Substitutions in a minibinder against a helix-turn-helix protein

The target was a helix-turn-helix protein from Mycobacteriales.

Target sequence: MSQQYGHAHAARPIAPPQRAARRAPINSEELNELPTIKGRDEAVAFVKDRLGVPMTPTRMRAAIERRELPVFKISGANYLTEKDLYLWILSLATPSKGGAA

Starting binder: ASASSASSRLQRQLREAEEFLKFLQEELRQARQRQQARQQQQQDQQGDQDQDQAQQEIRDLQQLIERLQAYERSLKRALRRLA

The predicted pose of the binder on its target:
Amino acid sequence: MSQQYGHAHAARPIAPPQRAARRAPINSEELNELPTIKGRDEAVAFVKDRLGVPMTPTRMRAAIERRELPVFKISGANYLTEKDLYLWILSLATPSKGGAA
Amino acid sequence: ASASSASSRLQRQLREAEEFLKFLQEELRQARQRQQARQQQQQDQQGDQDQDQAQQEIRDLQQLIERLQAYERSLKRALRRLA
């Protein structure tokens, strides 16, 4: 039940690969604040691989189009930061209630 | 985090920031060159939308570079406090 800060690790979180906590995969101090994630596919990969949260390209595209998180245009391409993606997931991941069902 | 591991993390983040800063400065230079080429060609009236997008790209790059430079300064201050 321990409520964790900085990393939406609520009650035994949906961050399903969290068992590798030995690696502390969601250390917000290590998240890049630079918009190095190019496009929806890389953002989906980051969310799935680094944050351990299931994500579809459709969901990610909707978030970008609806401006649910900051988007940076660099040479015509959409870029996102790791930190902004993390904060965005925190704003959504609290409903682990739905995932538990 | 110990001072040693925090220092290593900050140094890595600083190197990454410096590398990305060089990338952004090059992108900004190219964006400015494209805008100048457009203005010299005296493009047709449809250039209003193109110029607005080009100006927005330049402003976005400038803001990002300023944010990155501020981030870089904060990393340097943090490293200095660990020294």

All structures, and all gains or losses in binding, were computed rather than measured.

Variant 1. E16F with E27L, compared with the starting binder, was predicted to reduce affinity. In the binder's first helix, E16 had grazed target N32 and L34, and E27 had hydrogen-bonded to target S75. Leucine cannot make that bond, but with no reliable pose for the variant, neither substitution could be singled out. The start remained the incumbent.

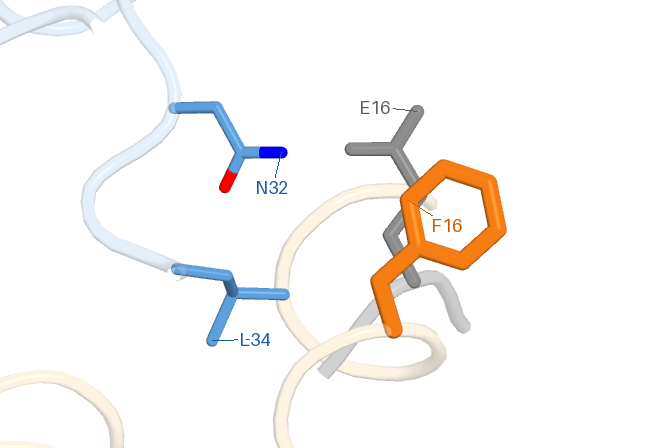
E16F beside target N32 and L34, with the old side chain gray, the new one orange and target residues blue. These views use one predicted model apiece and draw its polar contacts as dashes; the discussion ignores those that don't recur across predictions.

Variant 2. F20R, E57Q and R67W together were expected to weaken binding. Binder F20 had packed against target P35 and T36, whereas E57 and R67, in the second helix, had only skirted the target. No dependable pose emerged. Placing a charge on a largely nonpolar patch was a plausible cause, though not an isolated one.

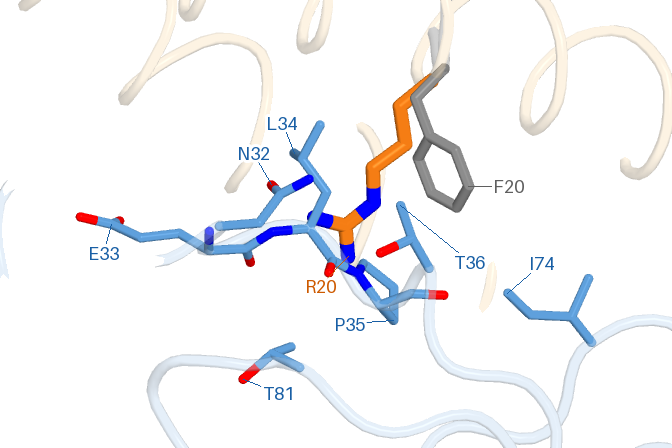
F20R, overlaid on the incumbent's pose, near target L34, P35, T36 and I74.

Variant 3. Following R67Q, the binder was predicted to bind far more strongly. The arginine had brushed target E33 and D84; the glutamine made no lasting contact, and the pose shifted. These contacts did not explain so large a gain. This variant became the incumbent.

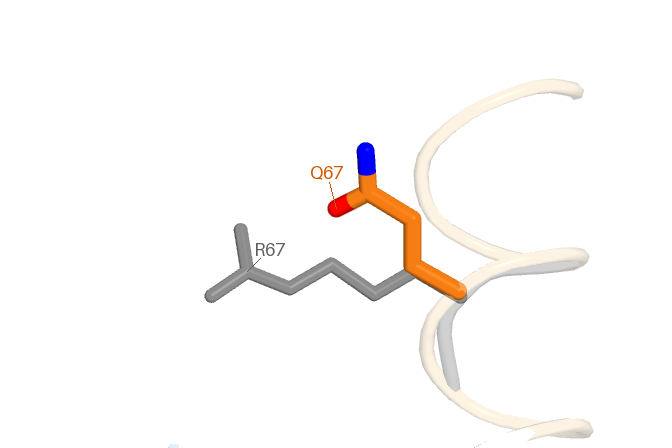
R67Q, with no target residue near enough to be drawn.

Variant 4. F20G, compared with the incumbent, was predicted to reduce affinity sharply. The ring had rested on target L34, P35 and T36, and without it the binder had no reliable pose. Glycine offers no side chain for packing and tends to destabilize helices, so both effects may have contributed.

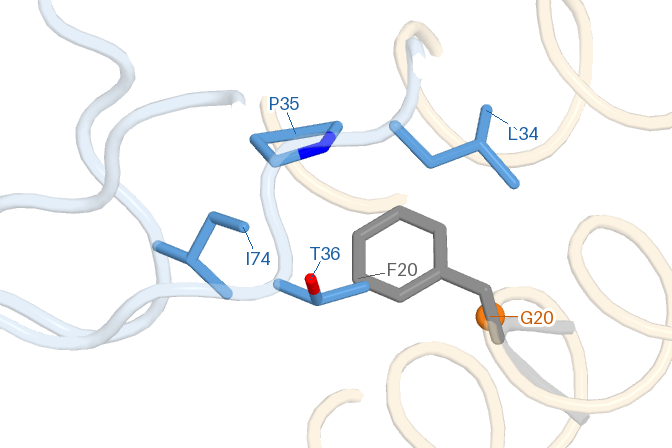
F20G, overlaid on the incumbent's pose, facing target L34, P35, T36 and I74.

Variant 5. E27H was expected to weaken binding. Histidine kept the hydrogen bond to target S75 and also packed against that serine, while the pose shifted. The local contacts gave no clear reason for the loss, and glutamate was retained.

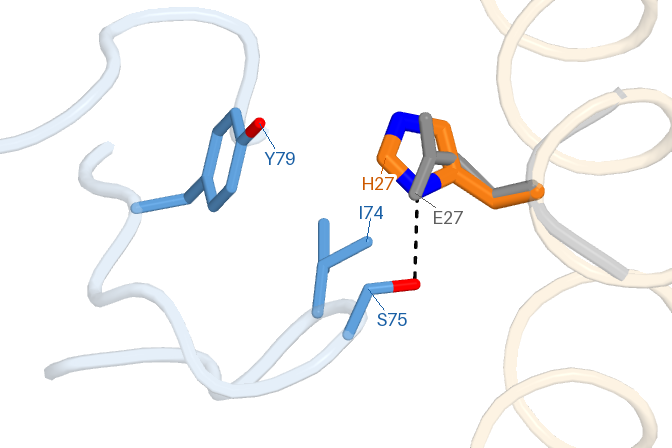
E27H beside target I74, S75 and Y79.

Variant 6. Following R12Y, modelled binding was much weaker, and the pose became uncertain. In the first helix, binder R12 had hydrogen-bonded to the backbone of target E29 and E30 and lain against E30. A long, positive side chain probably suited this acidic patch better than a neutral ring did.

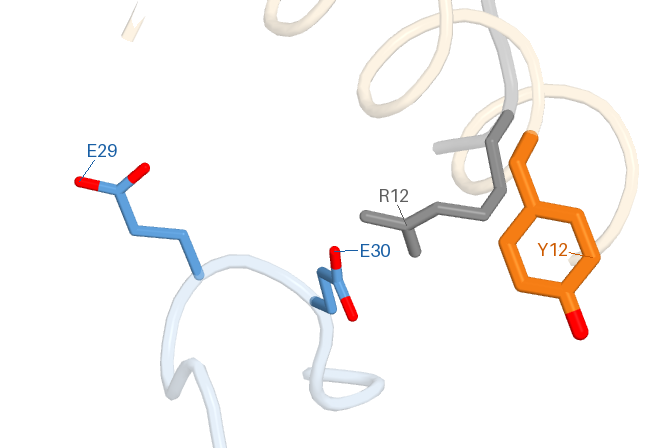
R12Y near target E29 and E30.

Variant 7. Q13K with A31N was predicted to enhance affinity. Binder Q13 had only grazed target E29 and E33, but lysine formed a salt bridge with E33. Farther along the first helix, the binder's N31 hydrogen-bonded to target S75, where alanine had made no stable contact. The pose shifted, and either new interaction could have helped. Both substitutions entered the incumbent.

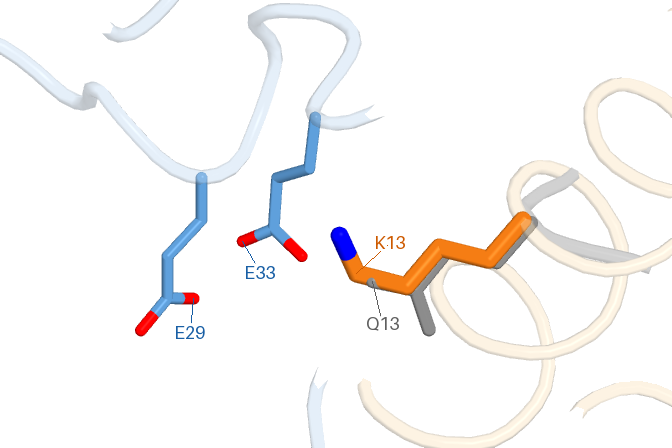
Q13K beside target E29 and E33.

Variant 8. E57N was expected to strengthen binding. Like glutamate, asparagine packed against target S75, but its amide added a hydrogen bond to the backbone of target G76. As the pose shifted, binder R9 and R12 gained salt bridges to target E30. Binder K13 traded its bridge to target E33 for a bond to the E29 backbone, a bond R12 lost, and binder E16 stopped packing on target N32. The benefit may therefore have been spread across the interface. N57 was carried forward.

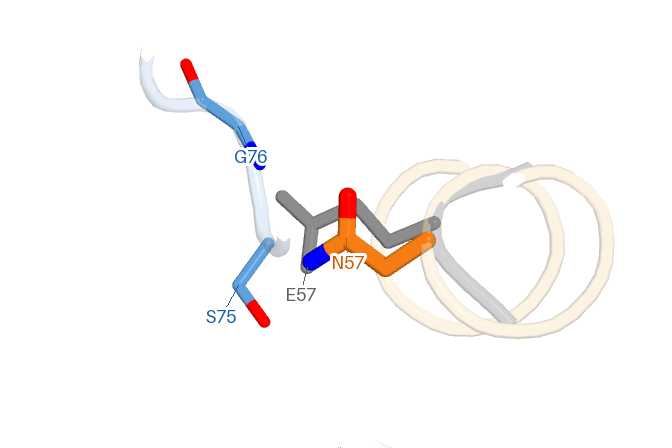
E57N beside target S75 and G76.

Variant 9. Following A1E, L64Y and L68T, predicted binding was stronger. In the second helix, Y64 kept leucine's packing on target F72 and I74, gave up P35, and hydrogen-bonded to the backbone of target K73. Binder T68 only grazed target L34, against which leucine had packed, and the terminal E1 brought a like charge near target E29 and E30. Binder K13 regained its bridge to target E33, while binder Y71 lost its hydrogen bond there. Tyrosine, pairing a ring with a hydroxyl, seemed the likeliest contributor, but was not tested alone. All three substitutions joined the incumbent.

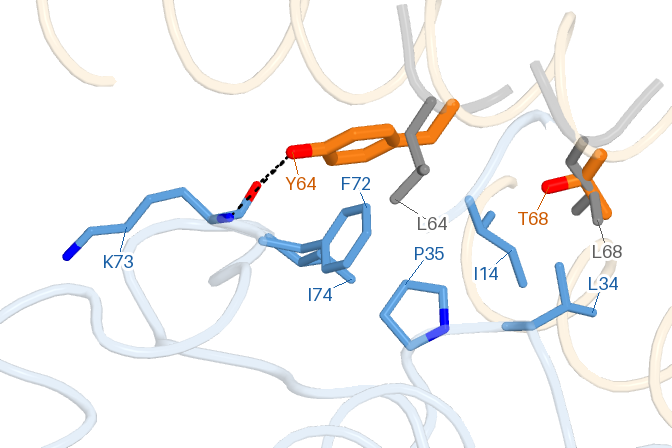
L64Y and L68T near target L34, P35, F72, K73 and I74.

Variant 10. K13H with F23V, compared with the incumbent, was predicted to reduce affinity. Histidine kept the bond to the target's E29 backbone and packed on E30, but lost the bond to the L31 backbone and the salt bridge to E33. Valine lost the phenylalanine's packing on target I74 and Y79. Either the missing charge or the missing ring could have mattered, and neither substitution was kept.

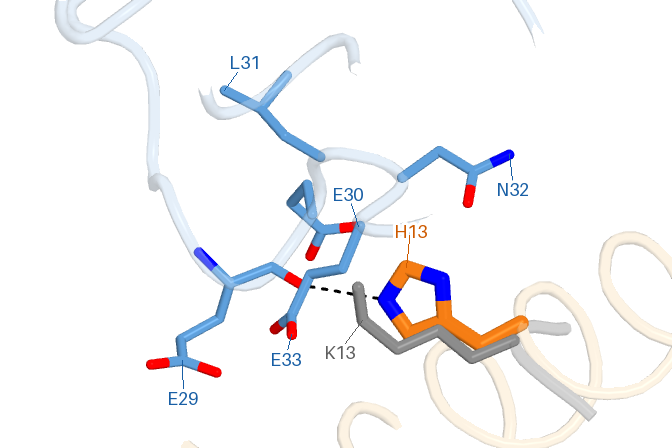
K13H beside target residues E29 through E33.

Variant 11. E16Q with Q63R was expected to leave binding about unchanged. Binder Q16 packed on target N32, which glutamate had only brushed, and position 63 stayed clear of the target. Binder Y64 gained packing on target K73, and Y71 a hydrogen bond to target E33. The extra contacts brought no evident advantage, so the incumbent stood.

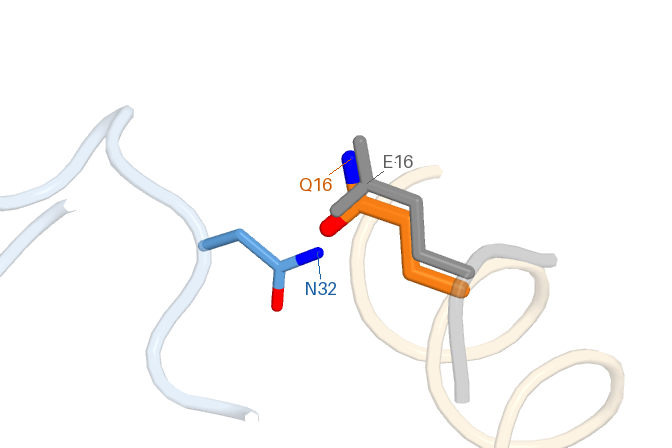
E16Q beside target N32.

Variant 12. Following F23D, modelled binding was weaker. The ring's packing on target I74 and Y79 vanished, aspartate made no lasting contact, and the pose shifted. Together with the earlier valine variant, this suggested that the site needed a large nonpolar side chain.

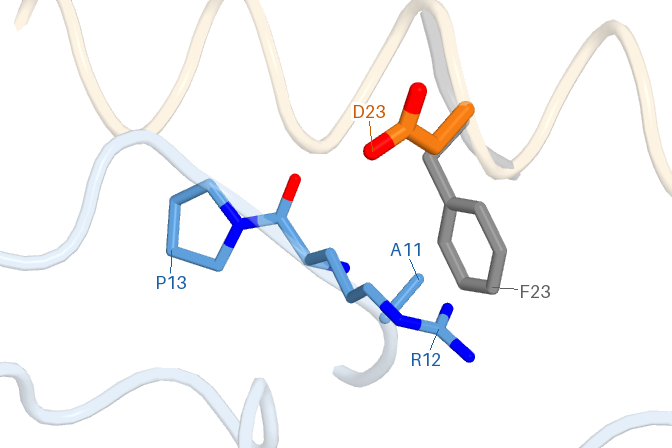
F23D in the variant's pose, with target A11, R12 and P13.

Variant 13. G47N was predicted to preserve affinity. Neither glycine nor asparagine engaged the target from this loop between the binder's helices, which probably explained the tolerance. Glycine was retained.

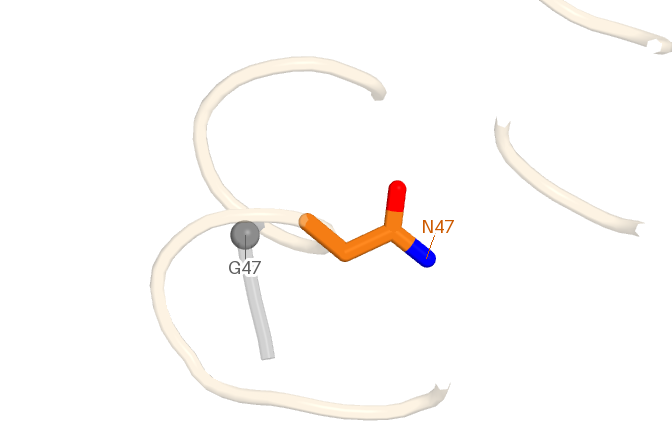
G47N, with no target residue close enough to show.

Variant 14. E16Q, E27H and S74R together were expected to leave binding much as it was. Binder position 16 still grazed target N32 and L34, and binder position 74 stayed out of contact. H27 kept the hydrogen bond to target S75 and packed on I74 and S75. Histidine thus seemed tolerable here, although it had fared worse alone in an earlier background. The incumbent was unchanged.

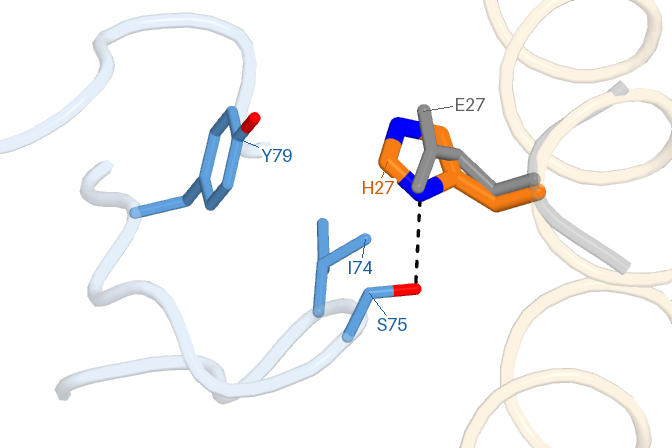
E27H near target I74, S75 and Y79.

Variant 15. Following G47N and Q51L, predicted binding was weaker. Neither position held a contact with the target, before or after. Since G47N alone had been neutral, suspicion fell on L51, in the second helix, or on the pairing, but the contacts offered no explanation.

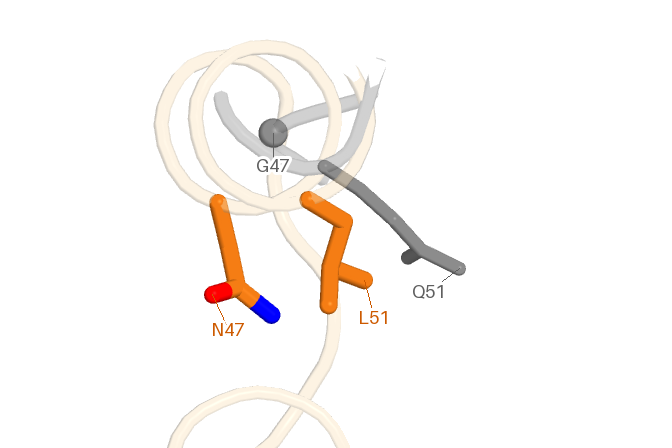
G47N and Q51L, with no target residue within drawing range.

Variant 16. R9A, F20M and N57D, compared with the incumbent, were predicted to reduce affinity greatly. Alanine lost the arginine's packing on target E29 and E30 and its salt bridge to E29. Methionine still covered target L34, P35 and T36 but missed I74, and aspartate only brushed target S75 and G76. Binder R12 also lost its bridge to target E30, and relief of the like-charge contact between binder E1 and that residue did not compensate. With several regions loosened at once, the blame could not be apportioned.

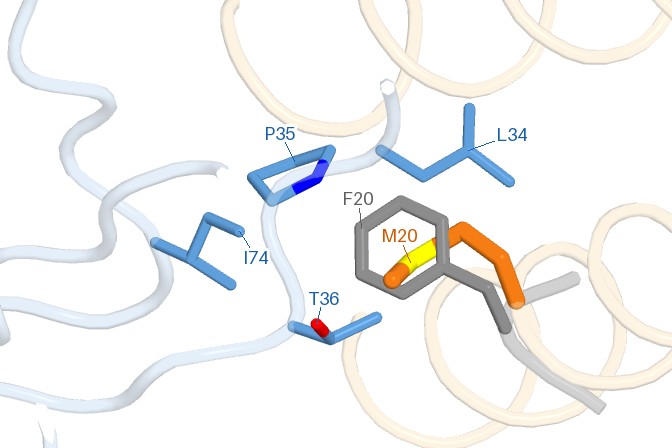
F20M against target L34, P35, T36 and I74.

Variant 17. F23N, L24R and N57Y together were expected to weaken binding severely, and no trustworthy pose was found. Binder F23 and L24 had both packed on target I74, F23 also on Y79, and N57 on S75. Polar and charged replacements probably suited the isoleucine poorly, although the bulk of Y57 may also have interfered.

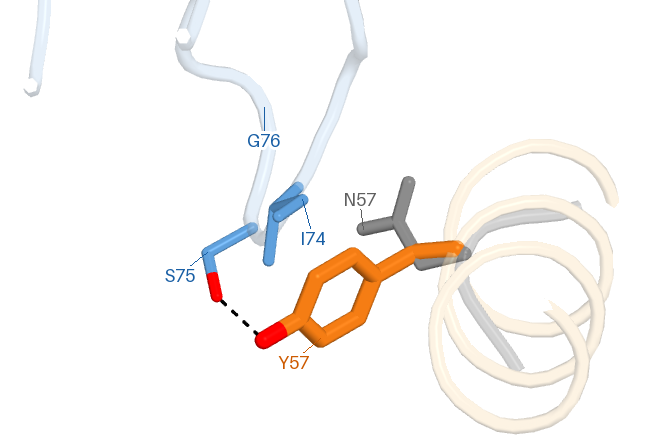
N57Y near target I74, S75 and G76.

Variant 18. Following S5A, E27H and S74R, modelled binding was about as strong as before. Binder positions 5 and 74 made no stable contact. H27 again hydrogen-bonded to target S75 and packed on I74, without evident advantage over glutamate, so the incumbent stayed.

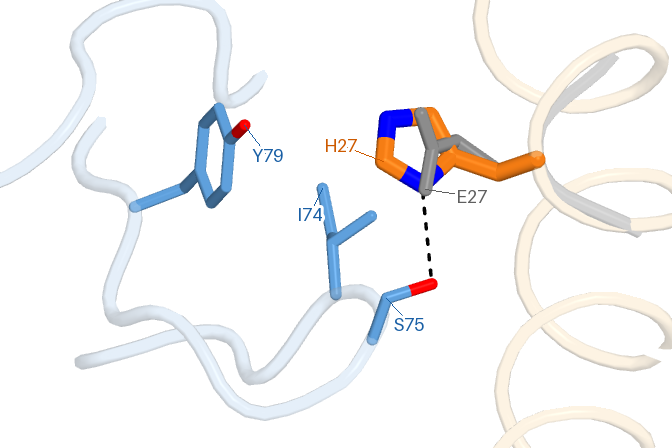
E27H with target I74, S75 and Y79.

Variant 19. L61I was predicted to preserve affinity. From the second helix, both isomers only grazed target I74 and S75, so the different branching probably mattered little. Binder E16 gained packing on target N32, but the substitution was not adopted.

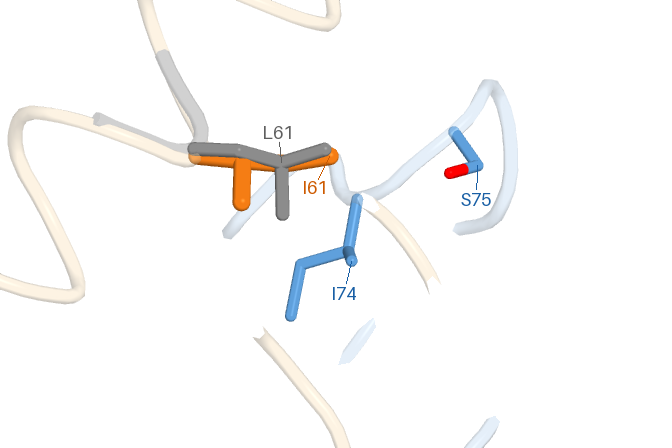
L61I beside target I74 and S75.

The best design overall was variant 9, carrying A1E, Q13K, A31N, E57N, L64Y, R67Q and L68T. It had a confidently modelled interface and was predicted to bind far more strongly than the start.

Final binder: ESASSASSRLQRKLREAEEFLKFLQEELRQNRQRQQARQQQQQDQQGDQDQDQAQQNIRDLQQYIEQTQAYERSLKRALRRLA

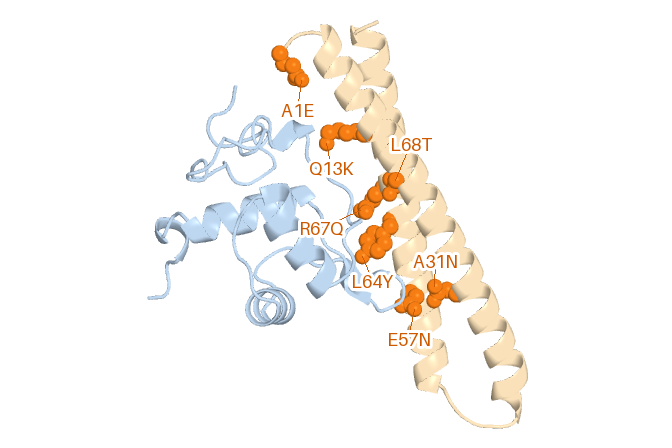
The final complex, with the target pale blue, the binder pale orange and the side chains that differ from the start as orange spheres.

The predictions favored a binder that met three features of this target. The acidic patch of E29, E30 and E33 was best served by long, positive side chains at binder positions 9, 12 and 13. The largely nonpolar surface of L34, P35, T36, F72, I74 and Y79 suited phenylalanines at binder positions 20 and 23, supported by L24, Y64 and Y71, with Y64 also bonding to the target's K73 backbone. Around target S75, the predictions favored polar side chains: glutamate at binder position 27, where histidine was at best neutral, and asparagine at 31 and 57. Away from these contacts, they strongly preferred glutamine to arginine at binder position 67, for reasons that remained unclear.

The changes to avoid, on the same predictions, were shrinking or charging the binder's F20 and F23 and removing the positive charges that faced the acidic patch. Only positions 12, 20 and 23 in those two groups were tested singly, so the case for the others was less certain.